The target is a nuclear transport factor 2 family protein from Actinomycetota.

Target sequence: MNPRRLTYTSALERWDRDGIVDALSEDVVIHVAVHDGAMPGKDIARFLFGVLAEELGPMHVTDEIMEDHKAVVLFETSIGEHTAQGLNVMTLDPAGAITELTVFFRPLESLQRIADVIGARMAARFGPAPP

Starting nanobody, numbered sequentially rather than by an antibody scheme: QVQLAESGGGLVQAGGSLRLSCAASGRNFTNVFWGWFRQAPGKERDFVAGILGFDGKTYYADSVKGRFTITRDNYKNTLYLQMDSLKPEDTAVYYCKGVVFEGGDDDYEEVWGQGTLVTVSS

Structure prediction before any mutation:
Amino acid sequence: MNPRRLTYTSALERWDRDGIVDALSEDVVIHVAVHDGAMPGKDIARFLFGVLAEELGPMHVTDEIMEDHKAVVLFETSIGEHTAQGLNVMTLDPAGAITELTVFFRPLESLQRIADVIGARMAARFGPAPP
Amino acid sequence: QVQLAESGGGLVQAGGSLRLSCAASGRNFTNVFWGWFRQAPGKERDFVAGILGFDGKTYYADSVKGRFTITRDNYKNTLYLQMDSLKPEDTAVYYCKGVVFEGGDDDYEEVWGQGTLVTVSS
């Protein structure tokens, strides 16, 4: 472990989707903030971070905490006129790739708005076709 | 490759109930959208119910709202459709459909099961 911060964190702060995804292991599992199920795979992560990069405001990383094979990134962003605070809890493999990513947001109103935007984009892209 | 297999169809009296199952197998499970469609004789395949993988939200065609319930069991990798208060117009072959990403940006695959026949007699 050499850098002051993970390449993931630097990519996240720039909303660099490709850089974010490149930091993930092929077998990454994402635990989204609004649903108990896990979302496996880099490809779904690429979609989710693409939507977030388009819909959320500037990303400001406020802290990064590393201990052993765990990392926590705290950040501030916004959705529309609503501020949001978030954190990512990450598990790293021995090569430094992220194998598990858990997403948290507050306050509830901002979390709900973020979830609604992602859900609408998912439904529009992959949901049932109109009759 | 994801493969889907439906089961649980059959003959039932109007007002009765059935539960359909759709088992997913393979290396890539349905992680985007998973749902049910049906095709009545001489008609096009119509949407019935679905679950979006991201947030778990369910969607229903107007014709089945309040009568059908879609659920998934992530441990068994199985999608269910509980059909209550069945009507003769629900008679159709019911198909399971899954959407998964297939190894690339914007690459996705639609996967269909072989169908299970539901016949509702009056």
């Amino acid at each position: 472990m050499n850098p002051r911060r993970l390449t993931y964190t630097s990519a996240l702060e720039r909303w660099d989707r490709d850089g974010i995804v490149d930091a993930l292991s092929e077998d990454v599992v994402i635990h989204v903030a609004v649903h108990d199920g896990a979302m496996p795979g880099k490809d779904i992560a690429r979609f989710l971070f693409g939507v977030l990069a388009e819909e959320l405001g500037p990303m400001h990383v406020t802290d990064e905490i590393m201990e052993d094979h765990k990392a926590v990134v705290l950040f501030e962003t916004s959705i529309g006129e609503h501020t949001a605070q978030g954190l990512n809890v990450m598990t790293l493999d021995p090569a430094g790739a992220i194998t598990e990513l858990t997403v948290f947001f507050r306050p509830l109103e901002s979390l709900q708005r973020i979830a609604d935007v992602i859900g609408a984009r998912m439904a529009a892209r992959f949901g049932p076709a109109p009759p | 490759q994801v493969q889907l297999a439906e089961s649980g169809g059959g003959l039932v009296q109007a007002g009765g109930s059935l539960r359909l199952s759709c088992a997913a197998s393979g290396r890539n499970f349905t992680n985007v959208f998973w749902g049910w469609f049906r095709q009545a004789p001489g008609k096009e395949r119509d949407f019935v119910a679905g679950i979006l993988g991201f947030d778990g939200k369910t969607y229903y065609a107007d014709s089945v709202k309040g009568r059908f319930t879609i659920t998934r069991d992530n441990y068994k990798n199985t999608l269910y459709l509980q059909m209550d208060s069945l009507k003769p117009e629900d008679t159709a072959v019911y198909y399971c459909k899954g959407v998964v990403f297939e190894g690339g940006d914007d690459d996705y695959e639609e996967v269909w099961g072989q169908g299970t026949l539901v016949t509702v007699s009056s």

All structures and binding changes here are computed predictions, not measurements.

When you put glycine 103 to threonine, aspartate 106 to glycine and tyrosine 108 to serine into the binder's CDR3, predicted affinity rises. Gly103 has a backbone hydrogen bond to the target's Asp43, whereas Thr103 only grazes it and Glu26. Position 106 now supplies such a bond, trading a faint contact with the target's Arg125, and Ser108 still lies against the target's Phe126. Shedding an aspartate may help the loop approach an acidic residue, though the three replacements cannot be separated. This variant becomes the baseline.

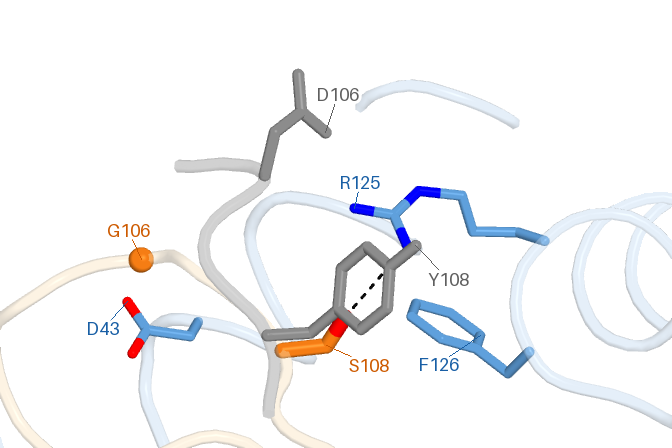
Tyrosine 108 to serine and aspartate 106 to glycine, with old side chains in gray, new ones in orange, and target Asp43, Arg125 and Phe126 in blue. Throughout, dashed lines are the polar contacts of just the one model drawn; a bond that most other predictions lack is treated as absent in the text.

Judged against that baseline, phenylalanine 54 to glutamate, glycine 104 to glutamate and aspartate 105 to valine confer greatly diminished predicted binding. Phe54, in CDR2, sits in a hydrophobic pocket formed by the target's Val32, Val34, Leu48, Ala115, Ile118, Gly119 and Met122, while the other two merely brush Asp43. The variant has no reliable placement, and the cost of burying a carboxylate in that pocket is a likely reason.

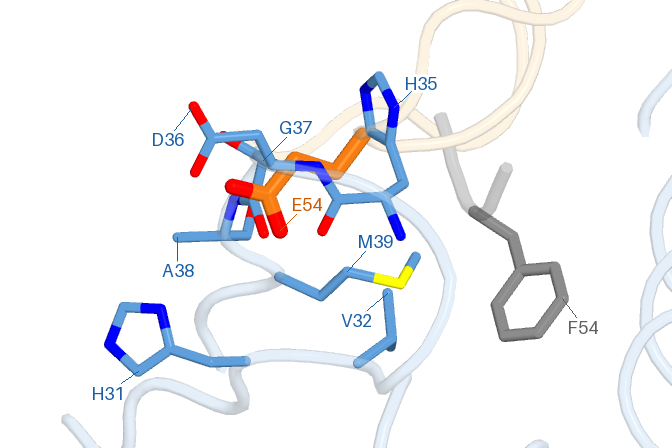
Phenylalanine 54 to glutamate, laid onto the earlier pose near target Val32, His35 and Met39.

Under phenylalanine 54 to tyrosine and aspartate 55 to histidine, modelled affinity moves sharply downward. Asp55 lies at the pocket's rim, lightly touching the target's Val34, His35 and Gly119. Tyrosine keeps the ring but adds a hydroxyl that may find no partner inside, and histidine could crowd the rim. With the binding mode uncertain, either could be responsible.

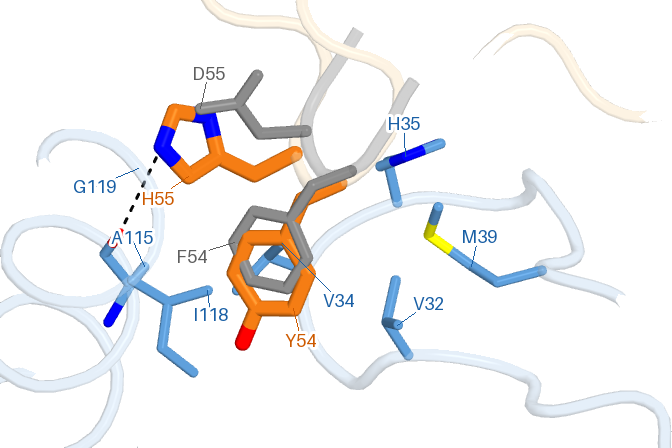
Phenylalanine 54 to tyrosine and aspartate 55 to histidine, beside target Val34, His35 and Ile118.

Threonine 30 to arginine, tyrosine 59 to phenylalanine and serine 108 to arginine are worth a look, because together they impair predicted binding. In the baseline, CDR1's Thr30 hydrogen-bonds to the backbone of the target's Pro40 and rests against Ile44, Tyr59 skims Ala123, and Ser108 meets Phe126. No dependable pose emerges, perhaps because long, charged arginines fit poorly where small hydroxyl-bearing residues sit.

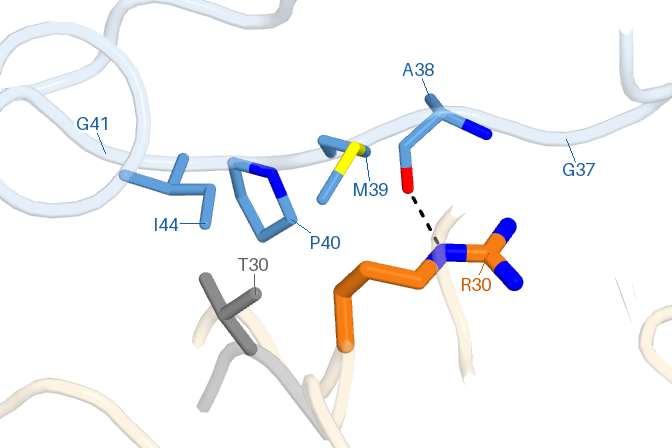
Threonine 30 to arginine, near target Met39, Pro40 and Ile44.

As for leucine 52 to isoleucine, aspartate 55 to glutamine and glycine 56 to histidine, all in CDR2, the variant is predicted to bind far more loosely. Leu52 lies along the target helix at Gly119, Met122 and Ala123, and Gly56 just reaches His35. Branching nearer the backbone at 52, or losing glycine's flexibility, could distort the loop carrying Phe54, but the pose is too uncertain to say.

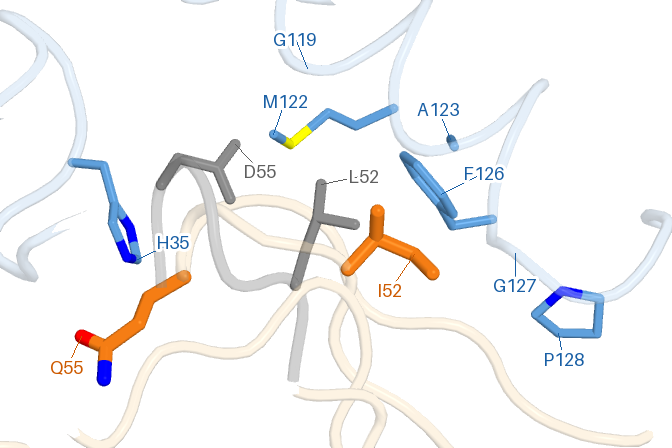
Leucine 52 to isoleucine and aspartate 55 to glutamine, with target His35, Gly119, Met122 and Ala123.

When you introduce phenylalanine 33 to isoleucine and tyrosine 59 to histidine, predicted affinity falls steeply. Phe33, in CDR1, covers the target's Phe126, Gly127 and Pro128, just past the end of the helix. The variant finds no settled position. Since Tyr59 has little contact here, I suspect the loss of the broad ring at 33.

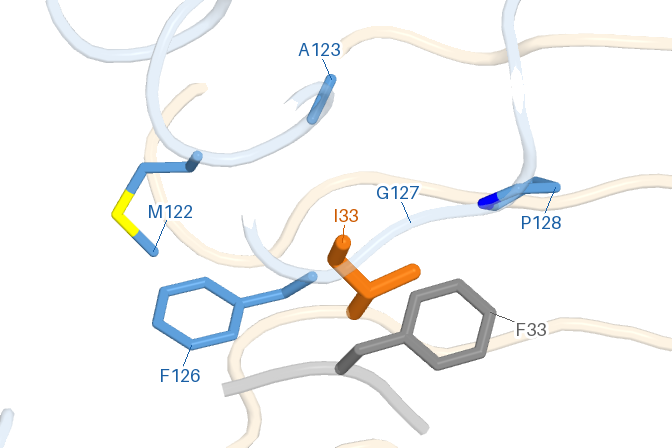
Phenylalanine 33 to isoleucine, facing target Phe126, Gly127 and Pro128.

Against the baseline, phenylalanine 33 to tyrosine and aspartate 55 to tyrosine confer diminished predicted binding. The drop is smaller than the previous one, which would fit the ring at 33 mattering, although the accompanying replacement differs. The docking is again unresolved, so the new hydroxyl at 33 and the bulk at the pocket's rim both remain suspects.

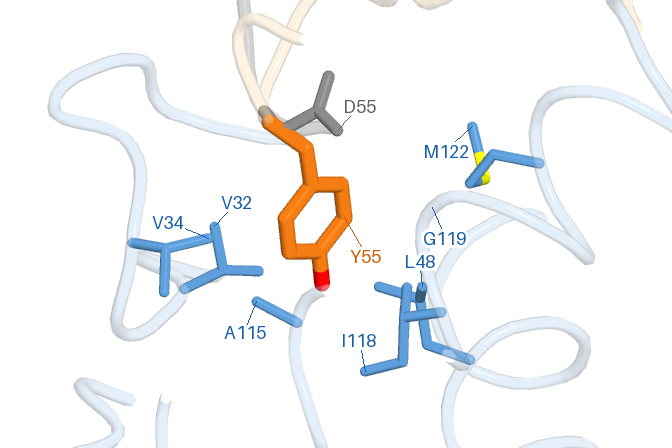
Aspartate 55 to tyrosine, shown with target Val34, Ala115, Ile118 and Gly119.

Under glycine 53 to leucine, phenylalanine 54 to glutamate and aspartate 55 to glutamate, computed affinity moves a long way down. Gly53 has only a glancing contact with the target's His35, and leucine there may strain the turn. Glutamate again replaces the ring in the nonpolar pocket, and again no credible complex forms.

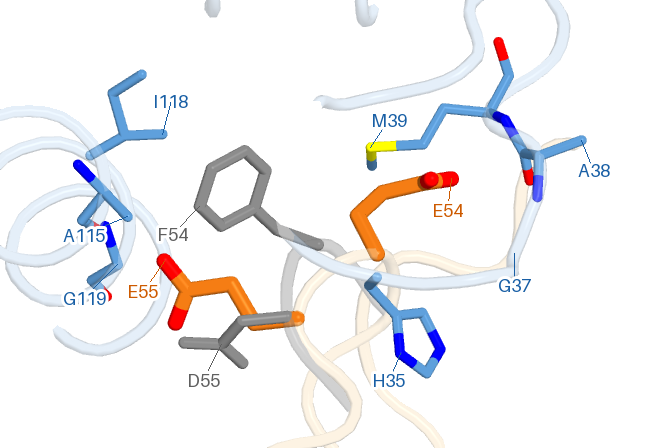
Phenylalanine 54 to glutamate and aspartate 55 to glutamate, laid onto the earlier pose by target His35, Met39 and Ile118.

Phenylalanine 33 to glutamate and phenylalanine 54 to arginine deserve a look, because they severely impair predicted binding. Both the ring over the target's Phe126 and the ring in the pocket give way to charges, and the binder has no well-defined pose. A positive charge at 54 seems no more welcome than a negative one, though the change at 33 confounds this.

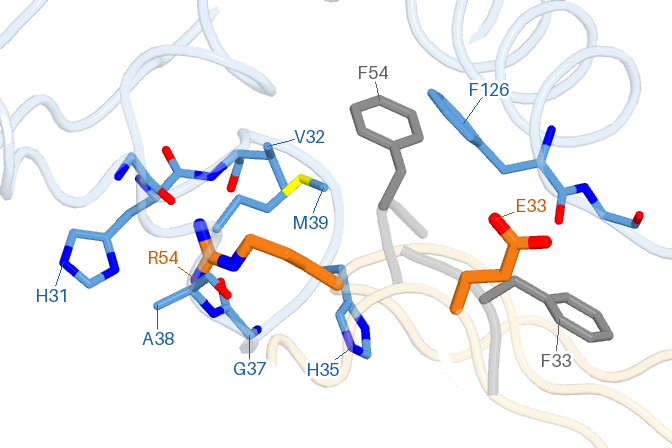
Phenylalanine 54 to arginine and phenylalanine 33 to glutamate, laid onto the earlier pose near target Val32, Met39 and Phe126.

With glycine 53 to lysine and phenylalanine 54 to leucine, the binder is expected to hold the target much more loosely. Leucine stays hydrophobic but may not fill the space between the target's Val32, Ile118 and Met122 as the ring does. Lysine could equally be upsetting the turn, and the uncertain structure cannot decide between them. The first variant remains the baseline.

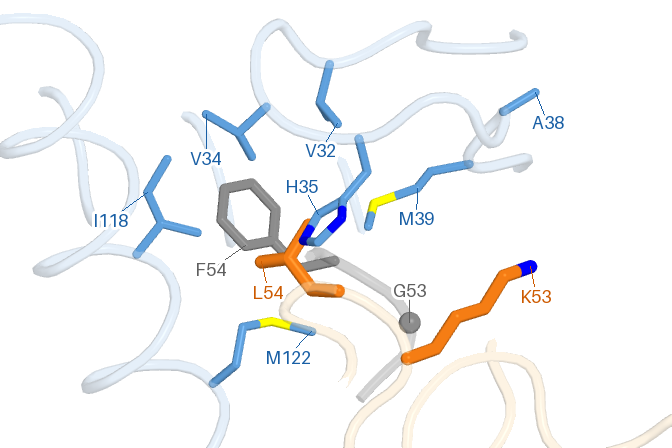
Phenylalanine 54 to leucine and glycine 53 to lysine, among target Val32, His35, Ile118 and Met122.

When you put valine 32 to isoleucine and leucine 52 to tyrosine into the binder, predicted affinity rises. Ile32, in CDR1, keeps valine's contacts with the target's Met122 and Phe126. Tyr52 gives up Gly119 and Met122, keeps Ala123, and reaches the target's tail, lying against Pro128 and Pro130 and hydrogen-bonding to the backbone of Pro128 and Ala129. Aromatic rings stack well on prolines, and a hydroxyl suits exposed backbone, so Tyr52 is the likelier contributor.

The whole pose also shifts. The binder's Thr30 and Asn31 gain hydrogen bonds to the target's Ala38 and His35, respectively, while Phe33 leaves Phe126 and Gly127, and framework Phe47 leaves Pro128. Both replacements carry forward into the new baseline.

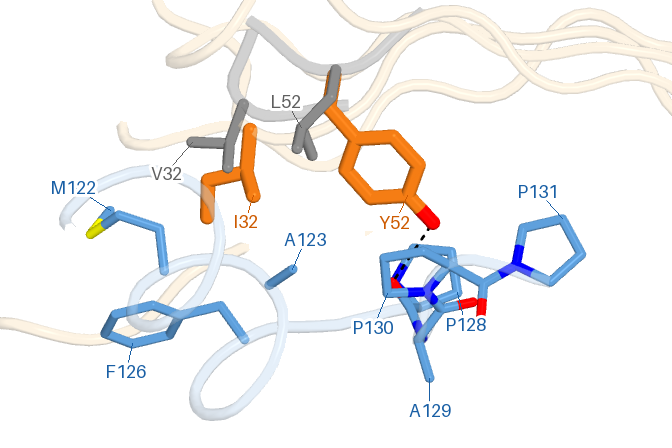
Leucine 52 to tyrosine and valine 32 to isoleucine, with the old binder laid onto the new pose, against target Met122, Phe126, Pro128 and Pro130.

Judged against this baseline, phenylalanine 29 to tyrosine, tyrosine 59 to isoleucine and phenylalanine 101 to isoleucine confer much weaker predicted binding. Position 29 only swaps a faint contact with the target's His35 for one with Pro40. Tyr59 now rests on Pro130 and Pro131, but isoleucine makes no lasting contact. Phe101, in CDR3, spans Met39, Ile44, Met122 and Phe126, whereas Ile101 keeps only Phe126. The newly gained CDR1 hydrogen bonds vanish too, and extra contacts from Gly53 and Phe54 do not compensate. Both lost rings probably provide reach that isoleucine lacks.

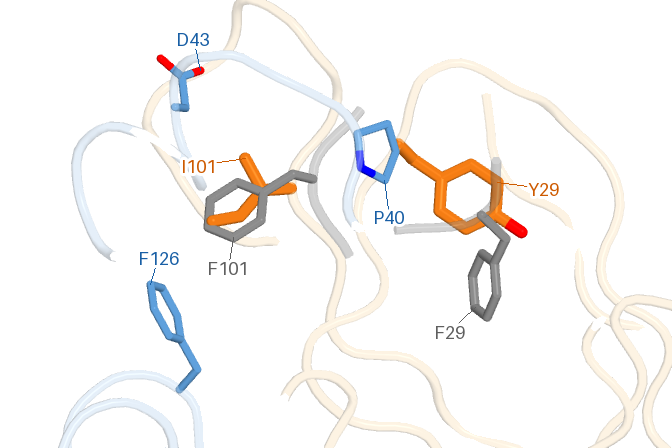
Phenylalanine 101 to isoleucine and phenylalanine 29 to tyrosine, with the old binder laid onto the new pose, near target Pro40, Asp43 and Phe126.

Under phenylalanine 33 to tyrosine and glycine 104 to tryptophan, modelled affinity drops sharply. In this baseline Phe33 leans on the target's Pro128, and Gly104 passes lightly over Pro40 and Gly41. The variant cannot be placed reliably. An indole may not fit that turn of CDR3, but tyrosine at 33 has now accompanied a loss twice.

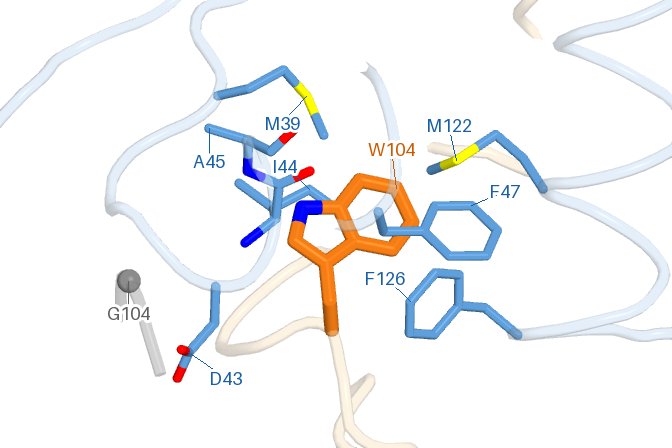
Glycine 104 to tryptophan, laid onto the earlier pose by target Met39, Asp43 and Ile44.

Aspartate 55 to asparagine and phenylalanine 101 to tyrosine are worth a look, because they greatly improve predicted binding. Asp55 sits close to the target's Asp116; asparagine removes that like-charge pairing with little change in size, keeps Gly119 and adds Ala115. Tyr101 retains Met39, Ile44 and Phe126 and trades Met122 for Pro40, hydrogen-bonding to its backbone. Elsewhere, the binder's Asn28 gains a hydrogen bond to the Ala38 backbone and Val99 reaches Pro128, while Asn74 loses its bond to Asp36. Either replacement could plausibly help, and both enter the baseline.

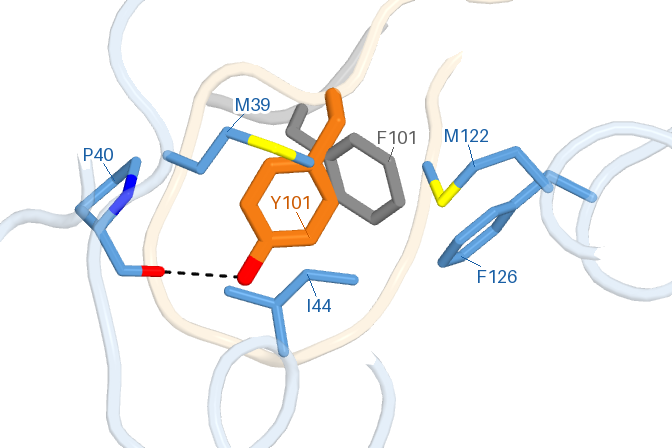
Phenylalanine 101 to tyrosine, among target Met39, Pro40, Ile44, Met122 and Phe126.

As for isoleucine 32 to glutamate and tyrosine 101 to tryptophan, the variant is predicted to bind far more loosely. Glutamate brings a charge to the position facing the target's Met122 and Phe126, and tryptophan is bulkier than tyrosine and lacks its hydroxyl. No trustworthy pose remains to show which matters more.

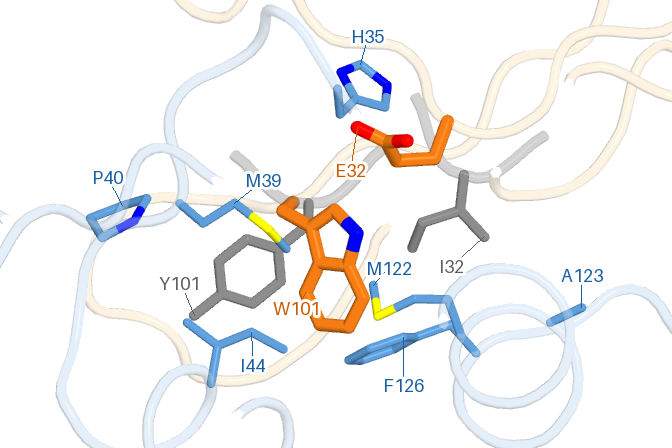
Tyrosine 101 to tryptophan and isoleucine 32 to glutamate, laid onto the earlier pose near target Pro40, Met122 and Phe126.

When you make threonine 30 to serine and tyrosine 101 to phenylalanine, predicted affinity falls a long way. Ser30 keeps the target's Gly37 and the bond to Ala38 but, lacking the methyl, loses His35 and Met39. Phe101 regains Met122 but forfeits the hydrogen bond to Pro40, and the recent gains at the binder's Asn28 and Val99 disappear. Asn55 is still present, so it does not secure the improvement alone; the methyl, the hydroxyl or both appear to matter.

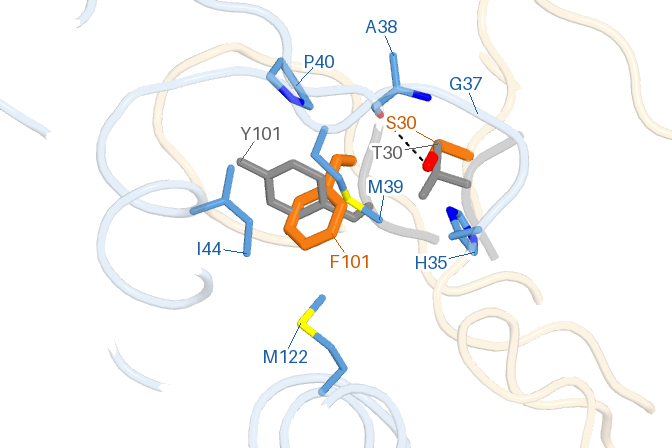
Tyrosine 101 to phenylalanine and threonine 30 to serine, alongside target His35, Ala38, Met39 and Pro40.

The best design is therefore the variant that introduces Asn55 and Tyr101, carrying Ile32, Tyr52, Thr103, Gly106 and Ser108 from earlier. It is predicted to bind far better than the starting nanobody, with a confidently modelled interface in which Gly106's backbone bond now goes to the target's Arg125.

Final sequence: QVQLAESGGGLVQAGGSLRLSCAASGRNFTNIFWGWFRQAPGKERDFVAGIYGFNGKTYYADSVKGRFTITRDNYKNTLYLQMDSLKPEDTAVYYCKGVVYETGDGDSEEVWGQGTLVTVSS

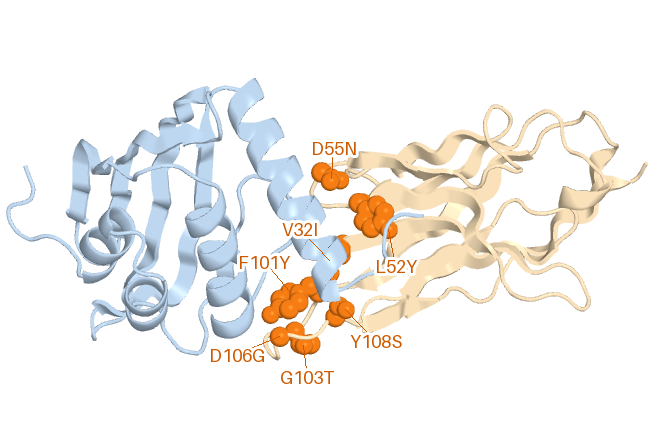
The final complex, with the target in pale blue, the binder in pale orange and side chains that differ from the start as orange spheres.

For this target, the predictions favor hydrophobic contact edged with hydrogen bonds to exposed backbone. The binder's Phe54 fills the pocket between the target's Val32, Met39, Ile118 and Met122, and an aliphatic residue at 32 meets Met122 and Phe126. Tyrosines at 52 and 101 each pair ring contact with a backbone bond, at the proline-rich tail and at Pro40 respectively. Phe33, Phe47 and Tyr59 cover the tail's prolines, Asn28, Thr30 and Asn31 hold the target's loop from His35 to Met39, and a compact, neutral residue suits 55, near Asp116.

The predictions disfavor charges at binder positions 32, 33 and 54, every tested substitute for Phe33 or Phe54, a smaller or larger side chain at 101, and bulk in place of glycines 53, 56 and 104. Because replacements always come in groups, each of these single-position preferences is an inference.